# Interface variants of a minibinder against a RelE/StbE family toxin

The binder covered a stretch of β-sheet, with its adjoining loops and part of a helix, on a bacterial type II toxin-antitoxin mRNA interferase toxin of the RelE/StbE family. This surface mixed hydrophobic side chains with many arginines and lysines.

Target sequence: MTDFRIFETDQFQEDLKQIARSGMPKILHKLSEYVYPQLRSNPATGANIKRLKGQYSDLWRYRIGAWRFFYRIDEKSRVVSMVTAVHRSSPY

The 87-residue binder met it mainly through helices 1 and 3.

Starting binder sequence: QKFNLMQELVELVLILMHRLMKAKVDEEFVREMEKFGKSFFKRVGASEEVDENTDEEEIFKLESEFIDEGLSFGFKYQARKAAEEAQ

Modelled complex:
Amino acid sequence: MTDFRIFETDQFQEDLKQIARSGMPKILHKLSEYVYPQLRSNPATGANIKRLKGQYSDLWRYRIGAWRFFYRIDEKSRVVSMVTAVHRSSPY
Amino acid sequence: QKFNLMQELVELVLILMHRLMKAKVDEEFVREMEKFGKSFFKRVGASEEVDENTDEEEIFKLESEFIDEGLSFGFKYQARKAAEEAQ
Repeated sequence: MTDFRIFETDQFQEDLKQIARSGMPKILHKLSEYVYPQLRSNPATGANIKRLKGQYSDLWRYRIGAWRFFYRIDEKSRVVSMVTAVHRSSPY
Repeated sequence: QKFNLMQELVELVLILMHRLMKAKVDEEFVREMEKFGKSFFKRVGASEEVDENTDEEEIFKLESEFIDEGLSFGFKYQARKAAEEAQ
């Protein structure tokens, strides 16, 4: 089996709690139904995926709607570590 | 509906600096990052404000470049401040 496992860091879990409290639970469903399956299958490739450069080149970003999910990939252990979730604020 | 993309990217970088490097985000750091952000947008010729009609792929590419350079700027700033405070 070549699938990656998803690990959620403490910071990421706190971010998800804030999302749940904000009343925007739809993104949590999209995370589990669309983002995680893609990351388990191929976390390094996709139209919504970009790799950071320079000193943070071990970080990757997945964009869906106004949300960005940052993660790291450990190819040896086959783990995708979810680092943080950030919302691109609407103007108001 | 328009929003200020530069400001949102500055805030994104500041959040990342805090969460990735445990950086203290004080008012001086915020102002310096905003100066960096304005300079970045002038240099690349991008509009700070965007709307619903702006090409999302262009925003994504610009965001990626901004994050790369912004984190580099923030790292250098924090290293310089730490060296100054160690004196």

All structures and effects on binding were computed, and none was measured. Each design carried one or two swaps and was compared with the template, meaning the best design up to that point. Swaps were carried forward only when a design became the template.

## The sheet face and its bordering loops

The first design combined I67Q and L71R in binder helix 3, where I67 had rested against target L52 and R61, and L71 against target Y56. The result was a large predicted loss. The binder could not be placed reliably, so its new contacts were unknown. Polar side chains probably suited this largely hydrophobic patch poorly, although the two effects could not be separated.

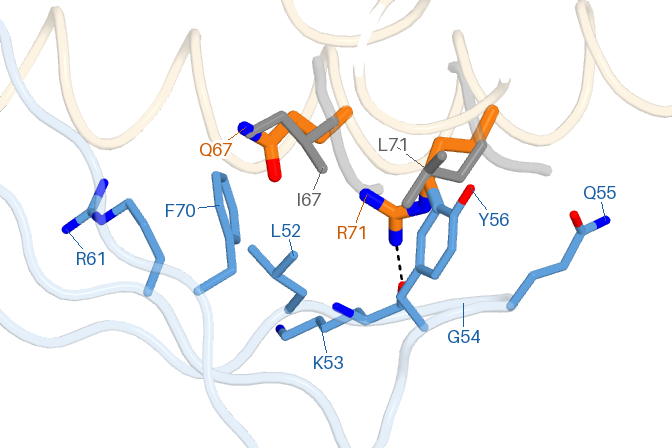
I67Q and L71R near target L52, Y56, R61 and F70, with old side chains in gray, new ones in orange and target residues in blue. Dashes in these pictures mark polar contacts in a single prediction; some don't hold up in repeat predictions, and the text doesn't count them.

F3W enlarged an aromatic residue in the binder's N-terminal loop that had lain against target R88. Predicted binding was essentially unchanged. W3 only grazed R88, suggesting that the larger ring found no useful extra surface.

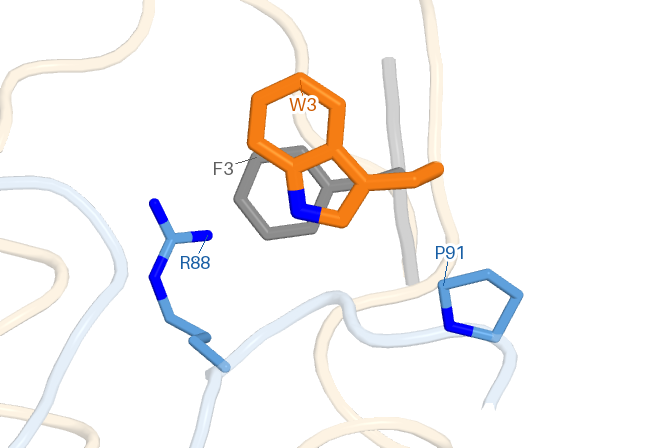
F3W beside target R88 and P91.

L20Y was paired with D68W. In helix 1, L20 had touched target Y56 and L59, while D68 in helix 3 had leaned on target K53 and hydrogen-bonded to its backbone. This design was a poorer predicted binder, and its position on the target was uncertain. Crowding by the tyrosine, removal of the aspartate's hydrogen bond, or both may have been responsible.

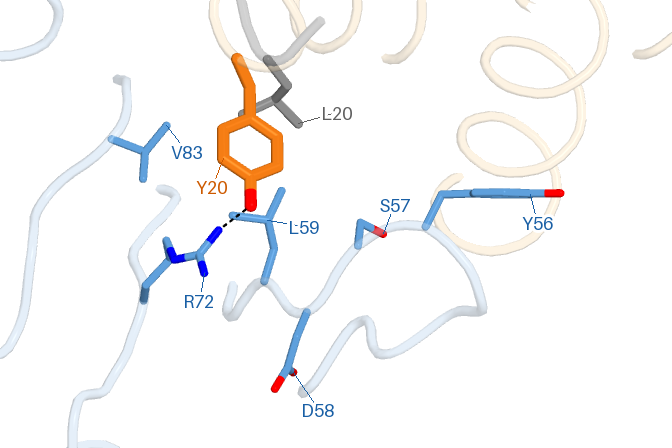
L20Y among target Y56, L59, R72 and V83.

R19M and L71Y altered both contact helices. R19 in helix 1 had formed a salt bridge with target D15, hydrogen-bonded to target T84 and touched target Q11, and L71 had contacted target Y56. The predicted effect was strongly negative, and no dependable model of the complex emerged. Methionine could supply much of arginine's length but neither its charge nor its hydrogen-bond donors, though the bulkier Y71 may also have contributed.

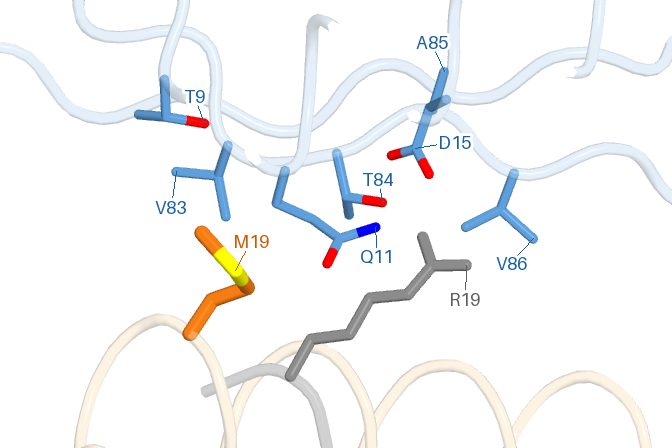
R19M with target Q11, D15, T84 and A85.

I67V shortened the binder side chain that had met target L52 and R61. The predicted effect was neutral. The binder shifted, leaving V67 in only marginal contact with L52, while binder E8 lost its packing against target R88 and binder F60 its packing against target K50 and R61. A smaller aliphatic residue seemed acceptable, but the contacts did not explain why these losses cost nothing apparent.

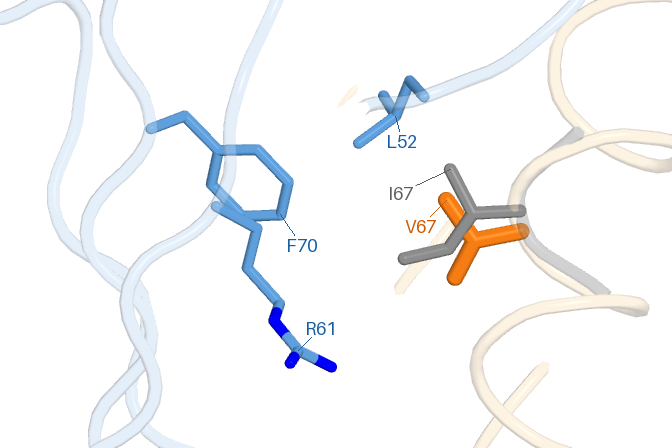
I67V facing target L52, R61 and F70.

R19Y changed only the arginine that had engaged target Q11, D15 and T84. The swap was predicted to diminish binding. No trustworthy pose was obtained, but the single change implicated position 19 directly, probably because tyrosine could not replace the charge pairing with target D15.

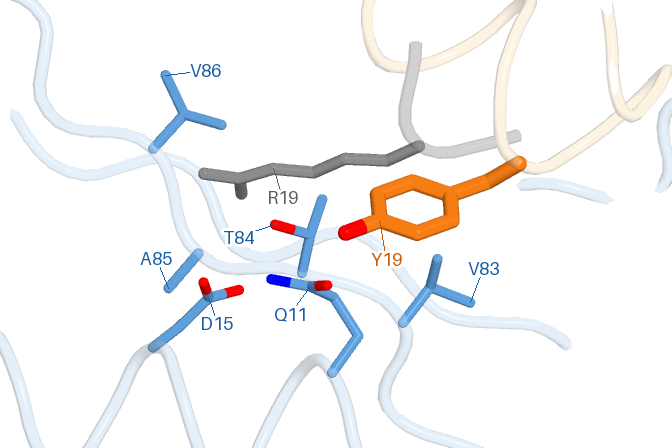
R19Y near target Q11, D15 and T84.

## The target loop at Q55 and Y56

M21F replaced a helix 1 methionine that had lain against target Y56. Predicted binding stayed about level. F21 kept that contact, while binder L20 lost touch with Y56 and binder L71 gained a backbone hydrogen bond to it. The contacts around this tyrosine appeared to rearrange without net benefit.

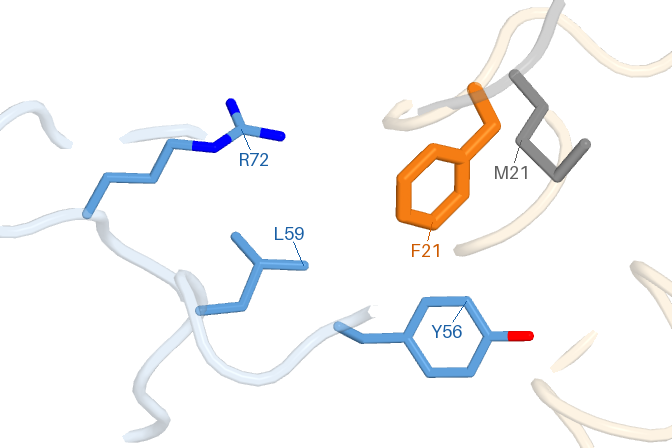
M21F alongside target Y56, L59 and R72.

In helix 3, F75W replaced a phenylalanine that had rested on target Q55. There was no appreciable predicted gain or loss. W75 met the same glutamine, so the extra ring area apparently went unused.

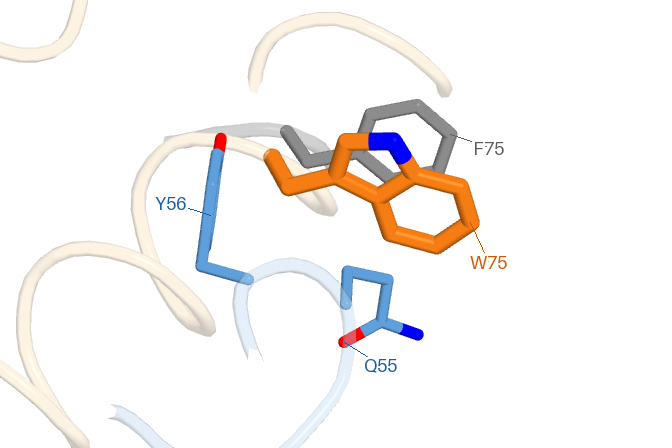
F75W next to target Q55 and Y56.

## The basic patch and other polar contacts

F3R was combined with S64D. Binder F3 had contacted target R88, and S64 in helix 3 had hydrogen-bonded to target R61. The pair produced a large predicted gain and became the template. D64 formed salt bridges with target R61 and R68 and touched target K50, while binder E63 gave up its bridge to R61 and settled against R88. R3 lay close to the like-charged R88, an arrangement expected to be unfavorable. A carboxylate amid basic residues was therefore the likelier source of the gain, although neither swap was tested alone.

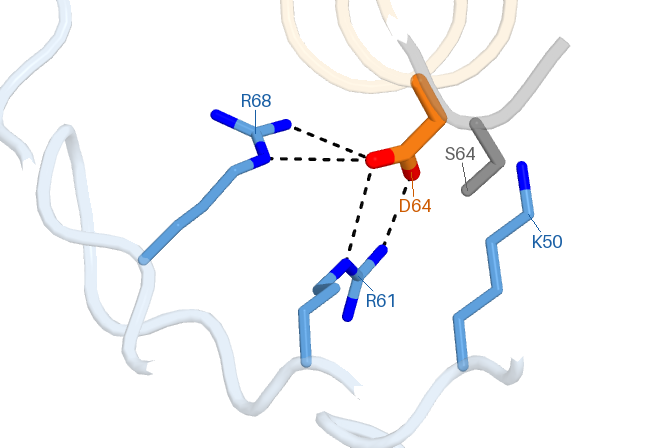
S64D among target K50, R61 and R68.

E63Y and D64Y replaced adjacent acids in helix 3. E63 had formed salt bridges with target R68 and R88, and D64 with target R61 and R68. The design was a far poorer predicted binder, with no well-defined placement. Neutral rings presumably could not stand in for carboxylates against such a positive surface, and their bulk may have added to the cost.

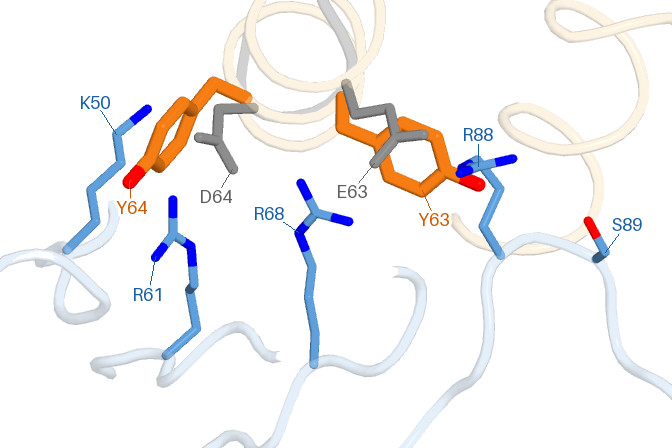
E63Y and D64Y, overlaid on the template's pose, with target K50, R61, R68 and R88.

R19Q came together with D68E. In the template, R19 had contacted target Q11, D15 and T84 and the backbone of A85, while D68 had paired with target K50 and bonded to the K53 backbone. A large predicted loss followed. In a shifted pose, Q19 hydrogen-bonded to target Q11 and touched V83 but lacked the links to D15, T84 and A85. E68 kept the backbone bond and touched target L52, but made no bridge to K50. Either missing salt bridge could have mattered, and the loss at position 19 was consistent with R19Y.

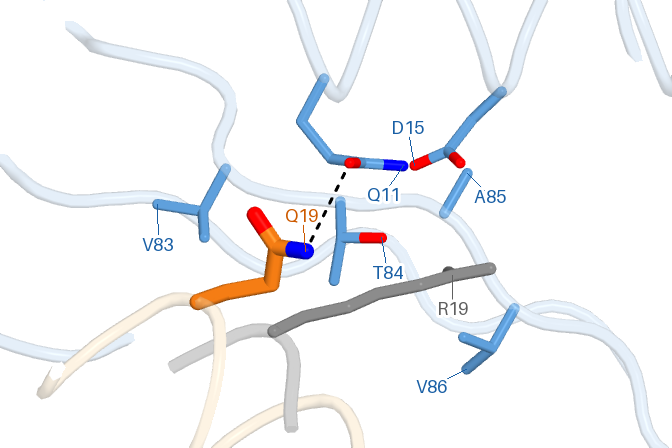
R19Q with target Q11, D15, V83 and T84.

## The hydrophobic center and its flanks

L12W and F60S changed a helix 1 leucine that had touched target V86 and a helix 3 phenylalanine that had covered target R63 and G65. Together they were predicted to diminish binding sharply. W12 reached target R68, V86, H87 and R88 and bonded to the H87 backbone, while S60 hydrogen-bonded to target R63. Elsewhere, binder E8 lost its salt bridge to R88, and binder L9 and I67 lost contact with R88 and R68, respectively. The tryptophan may have made its contacts at its neighbors' expense, though a cost from S60 could not be excluded.

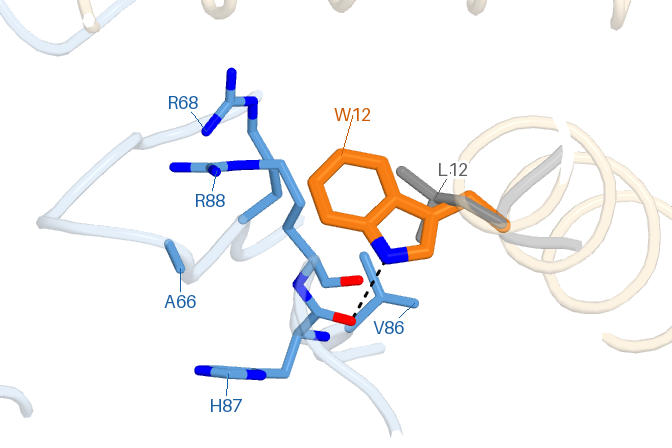
L12W beside target R68, V86, H87 and R88.

L16A and L20K both lay in helix 1, where L16 had sat against target F70 and V86, and L20 against target Y56 and L59. The predicted effect was strongly negative, and the binding geometry was left unresolved. Alanine may have opened a cavity, while lysine would have brought a charge into a mostly nonpolar site on an already basic surface.

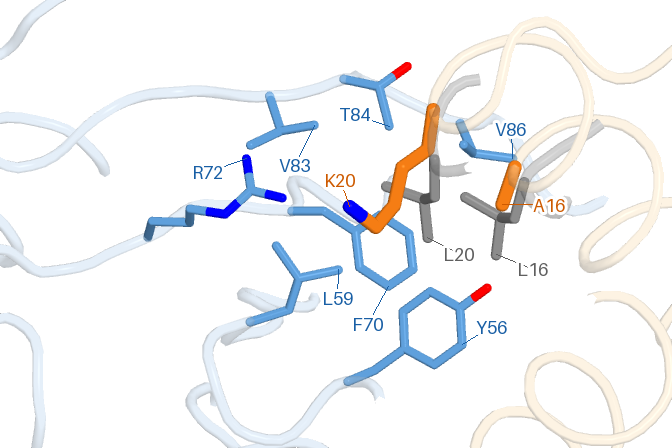
L16A and L20K facing target Y56, L59, F70 and V86.

L12S put a small polar residue where leucine had met target V86. The design was about as good a predicted binder as the template. S12 only brushed target V86, H87 and R88, and binder I59 gained a contact with R88. The leucine thus seemed dispensable, so any harm from W12 had more likely come from added bulk.

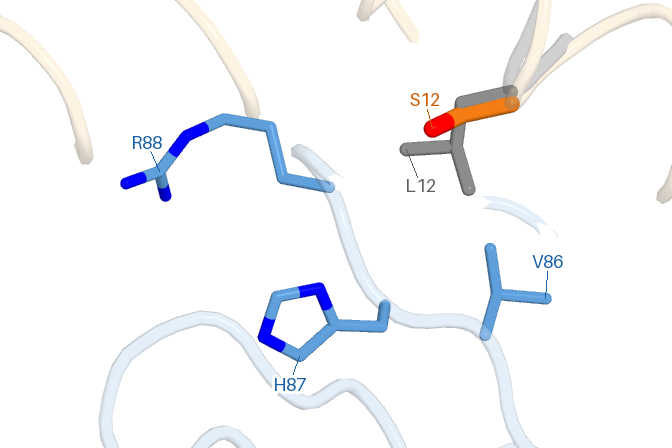
L12S near target V86, H87 and R88.

F60N and F75L removed two rings from helix 3, the first of which had touched target R63 and G65 and the second target Q55. Predicted binding changed little. N60 stayed against R63 and hydrogen-bonded to target R88, L75 contacted target Q55 and Y56, and binder D64 traded its bridge with target R68 for one with R63. Neither position appeared to require an aromatic side chain.

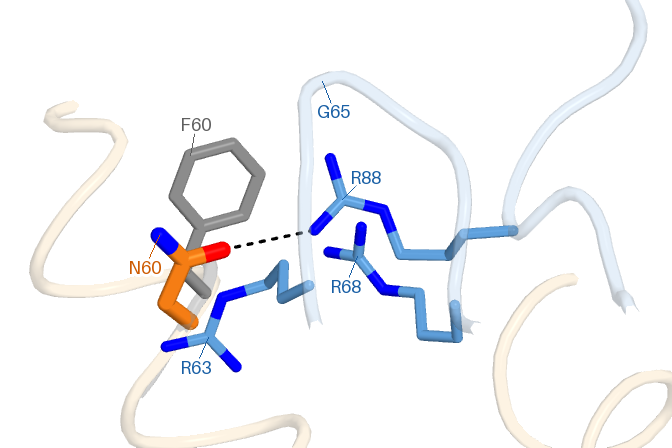
F60N among target R63, G65, R68 and R88.

L20V and I67L reshaped two aliphatic residues. In the template, L20 had touched target Y56 and L59, and I67 had touched target R68. The pair was predicted to boost binding and was carried forward. V20 retained the contact with L59, and L67 lay against target L52 and F70. Binder L12 also reached F70 and binder I15 met target V86, although binder E8 lost its salt bridge to target R88. Both helices may have fitted the hydrophobic face better, but the gain could not be assigned to either swap.

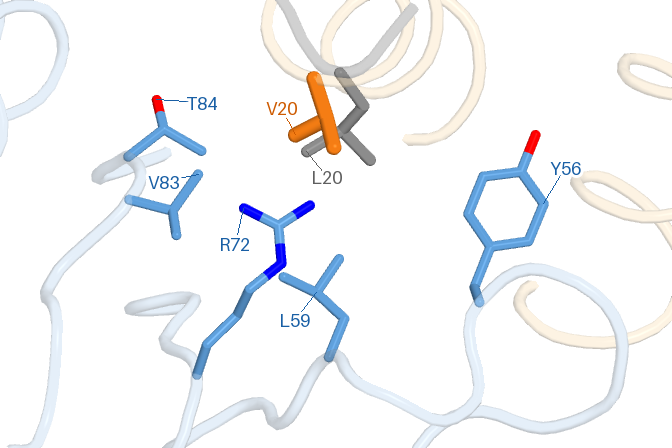
L20V with target Y56, L59 and V83.

## Binder helix 1 and the target's C-terminal loop

E8D shortened a binder glutamate that had leaned on target R88, and the accompanying L16Y enlarged a leucine that had met target F70. The outcome was a large predicted loss. The binder moved, with D8 touching target S89 and Y16 lying against target L59, F70 and T84, and binder R19 lost its hydrogen bond to T84. The tyrosine may have pushed helix 1 out of place, though the shorter acid could also have played a part.

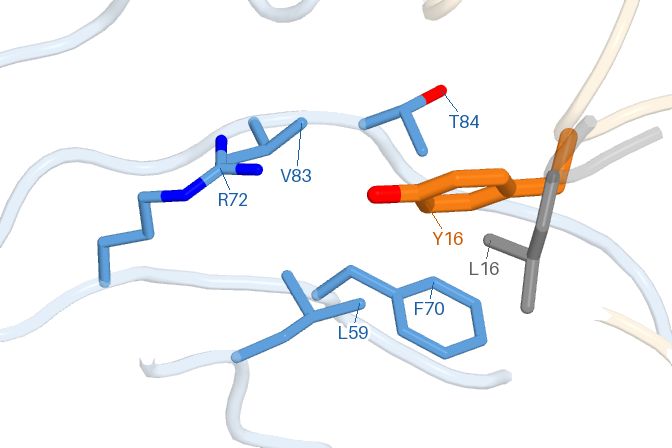
L16Y near target L59, F70 and T84.

E11N replaced a helix 1 glutamate that had made only glancing contact with target S90. The predicted effect was positive, and this design became the template. N11 rested on target P91, binder V20 reached target V83, and binder L71 gained a backbone hydrogen bond to target Y56. A shorter, neutral side chain probably fitted more easily beside the target's C-terminal loop and may have let the rest of the binder settle.

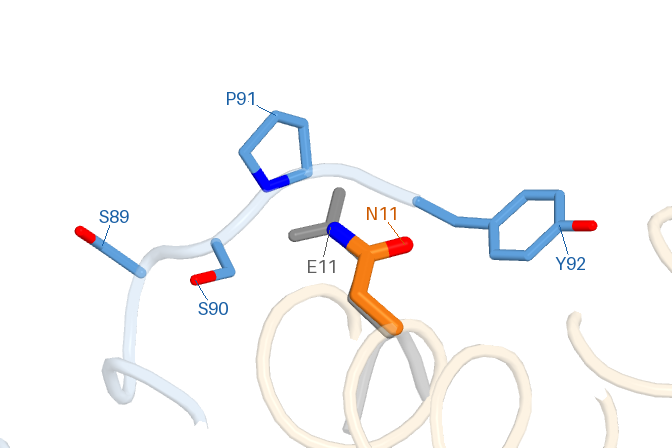
E11N alongside target S89, S90, P91 and Y92.

## The interface as a whole

The best design carried F3R, E11N, L20V, S64D and I67L. It was a far better predicted binder than the starting design, and its interface was modelled with confidence.

Best binder sequence: QKRNLMQELVNLVLILMHRVMKAKVDEEFVREMEKFGKSFFKRVGASEEVDENTDEEEIFKLEDEFLDEGLSFGFKYQARKAAEEAQ

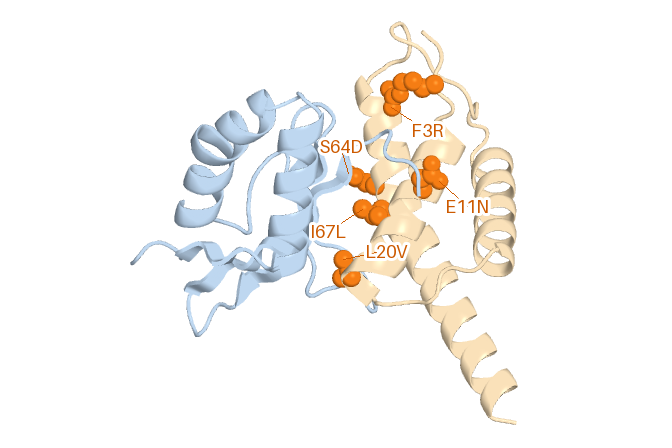
The whole final complex, with the target in pale blue, the binder in pale orange and side chains that differ from the start as orange spheres.

The predictions favored a binder that matched the target's charges on either side of a hydrophobic center. On helix 3, this meant acids at 63, 64 and 68 facing target K50, R61, R63 and R68, with D68 also bonding to the backbone of target K53. On helix 1, it meant arginine at 19, paired with target D15 and hydrogen-bonded to T84 and A85. Every design that replaced this arginine showed a predicted loss.

Between these polar sites, the predictions favored medium-sized aliphatic residues: leucine at binder positions 16, 67 and 71 and valine at 20, against target L52, Y56, L59, F70 and V83. Asparagine was preferred to glutamate at 11, beside target P91. Binder positions 3, 12, 21, 60 and 75 each tolerated at least one swap, and larger aromatic residues at 3, 21 or 75 brought no predicted benefit.

The predictions disfavored designs that replaced the helix 3 acids with aromatic residues, placed a positive charge at 20 or 71, cut 16 back to alanine, made 67 polar, or put large rings at 12, 16, 20 or 71. Because these swaps came in pairs, the evidence for the overall pattern of complementary charges around compact aliphatic packing was firmer than that against any one of them.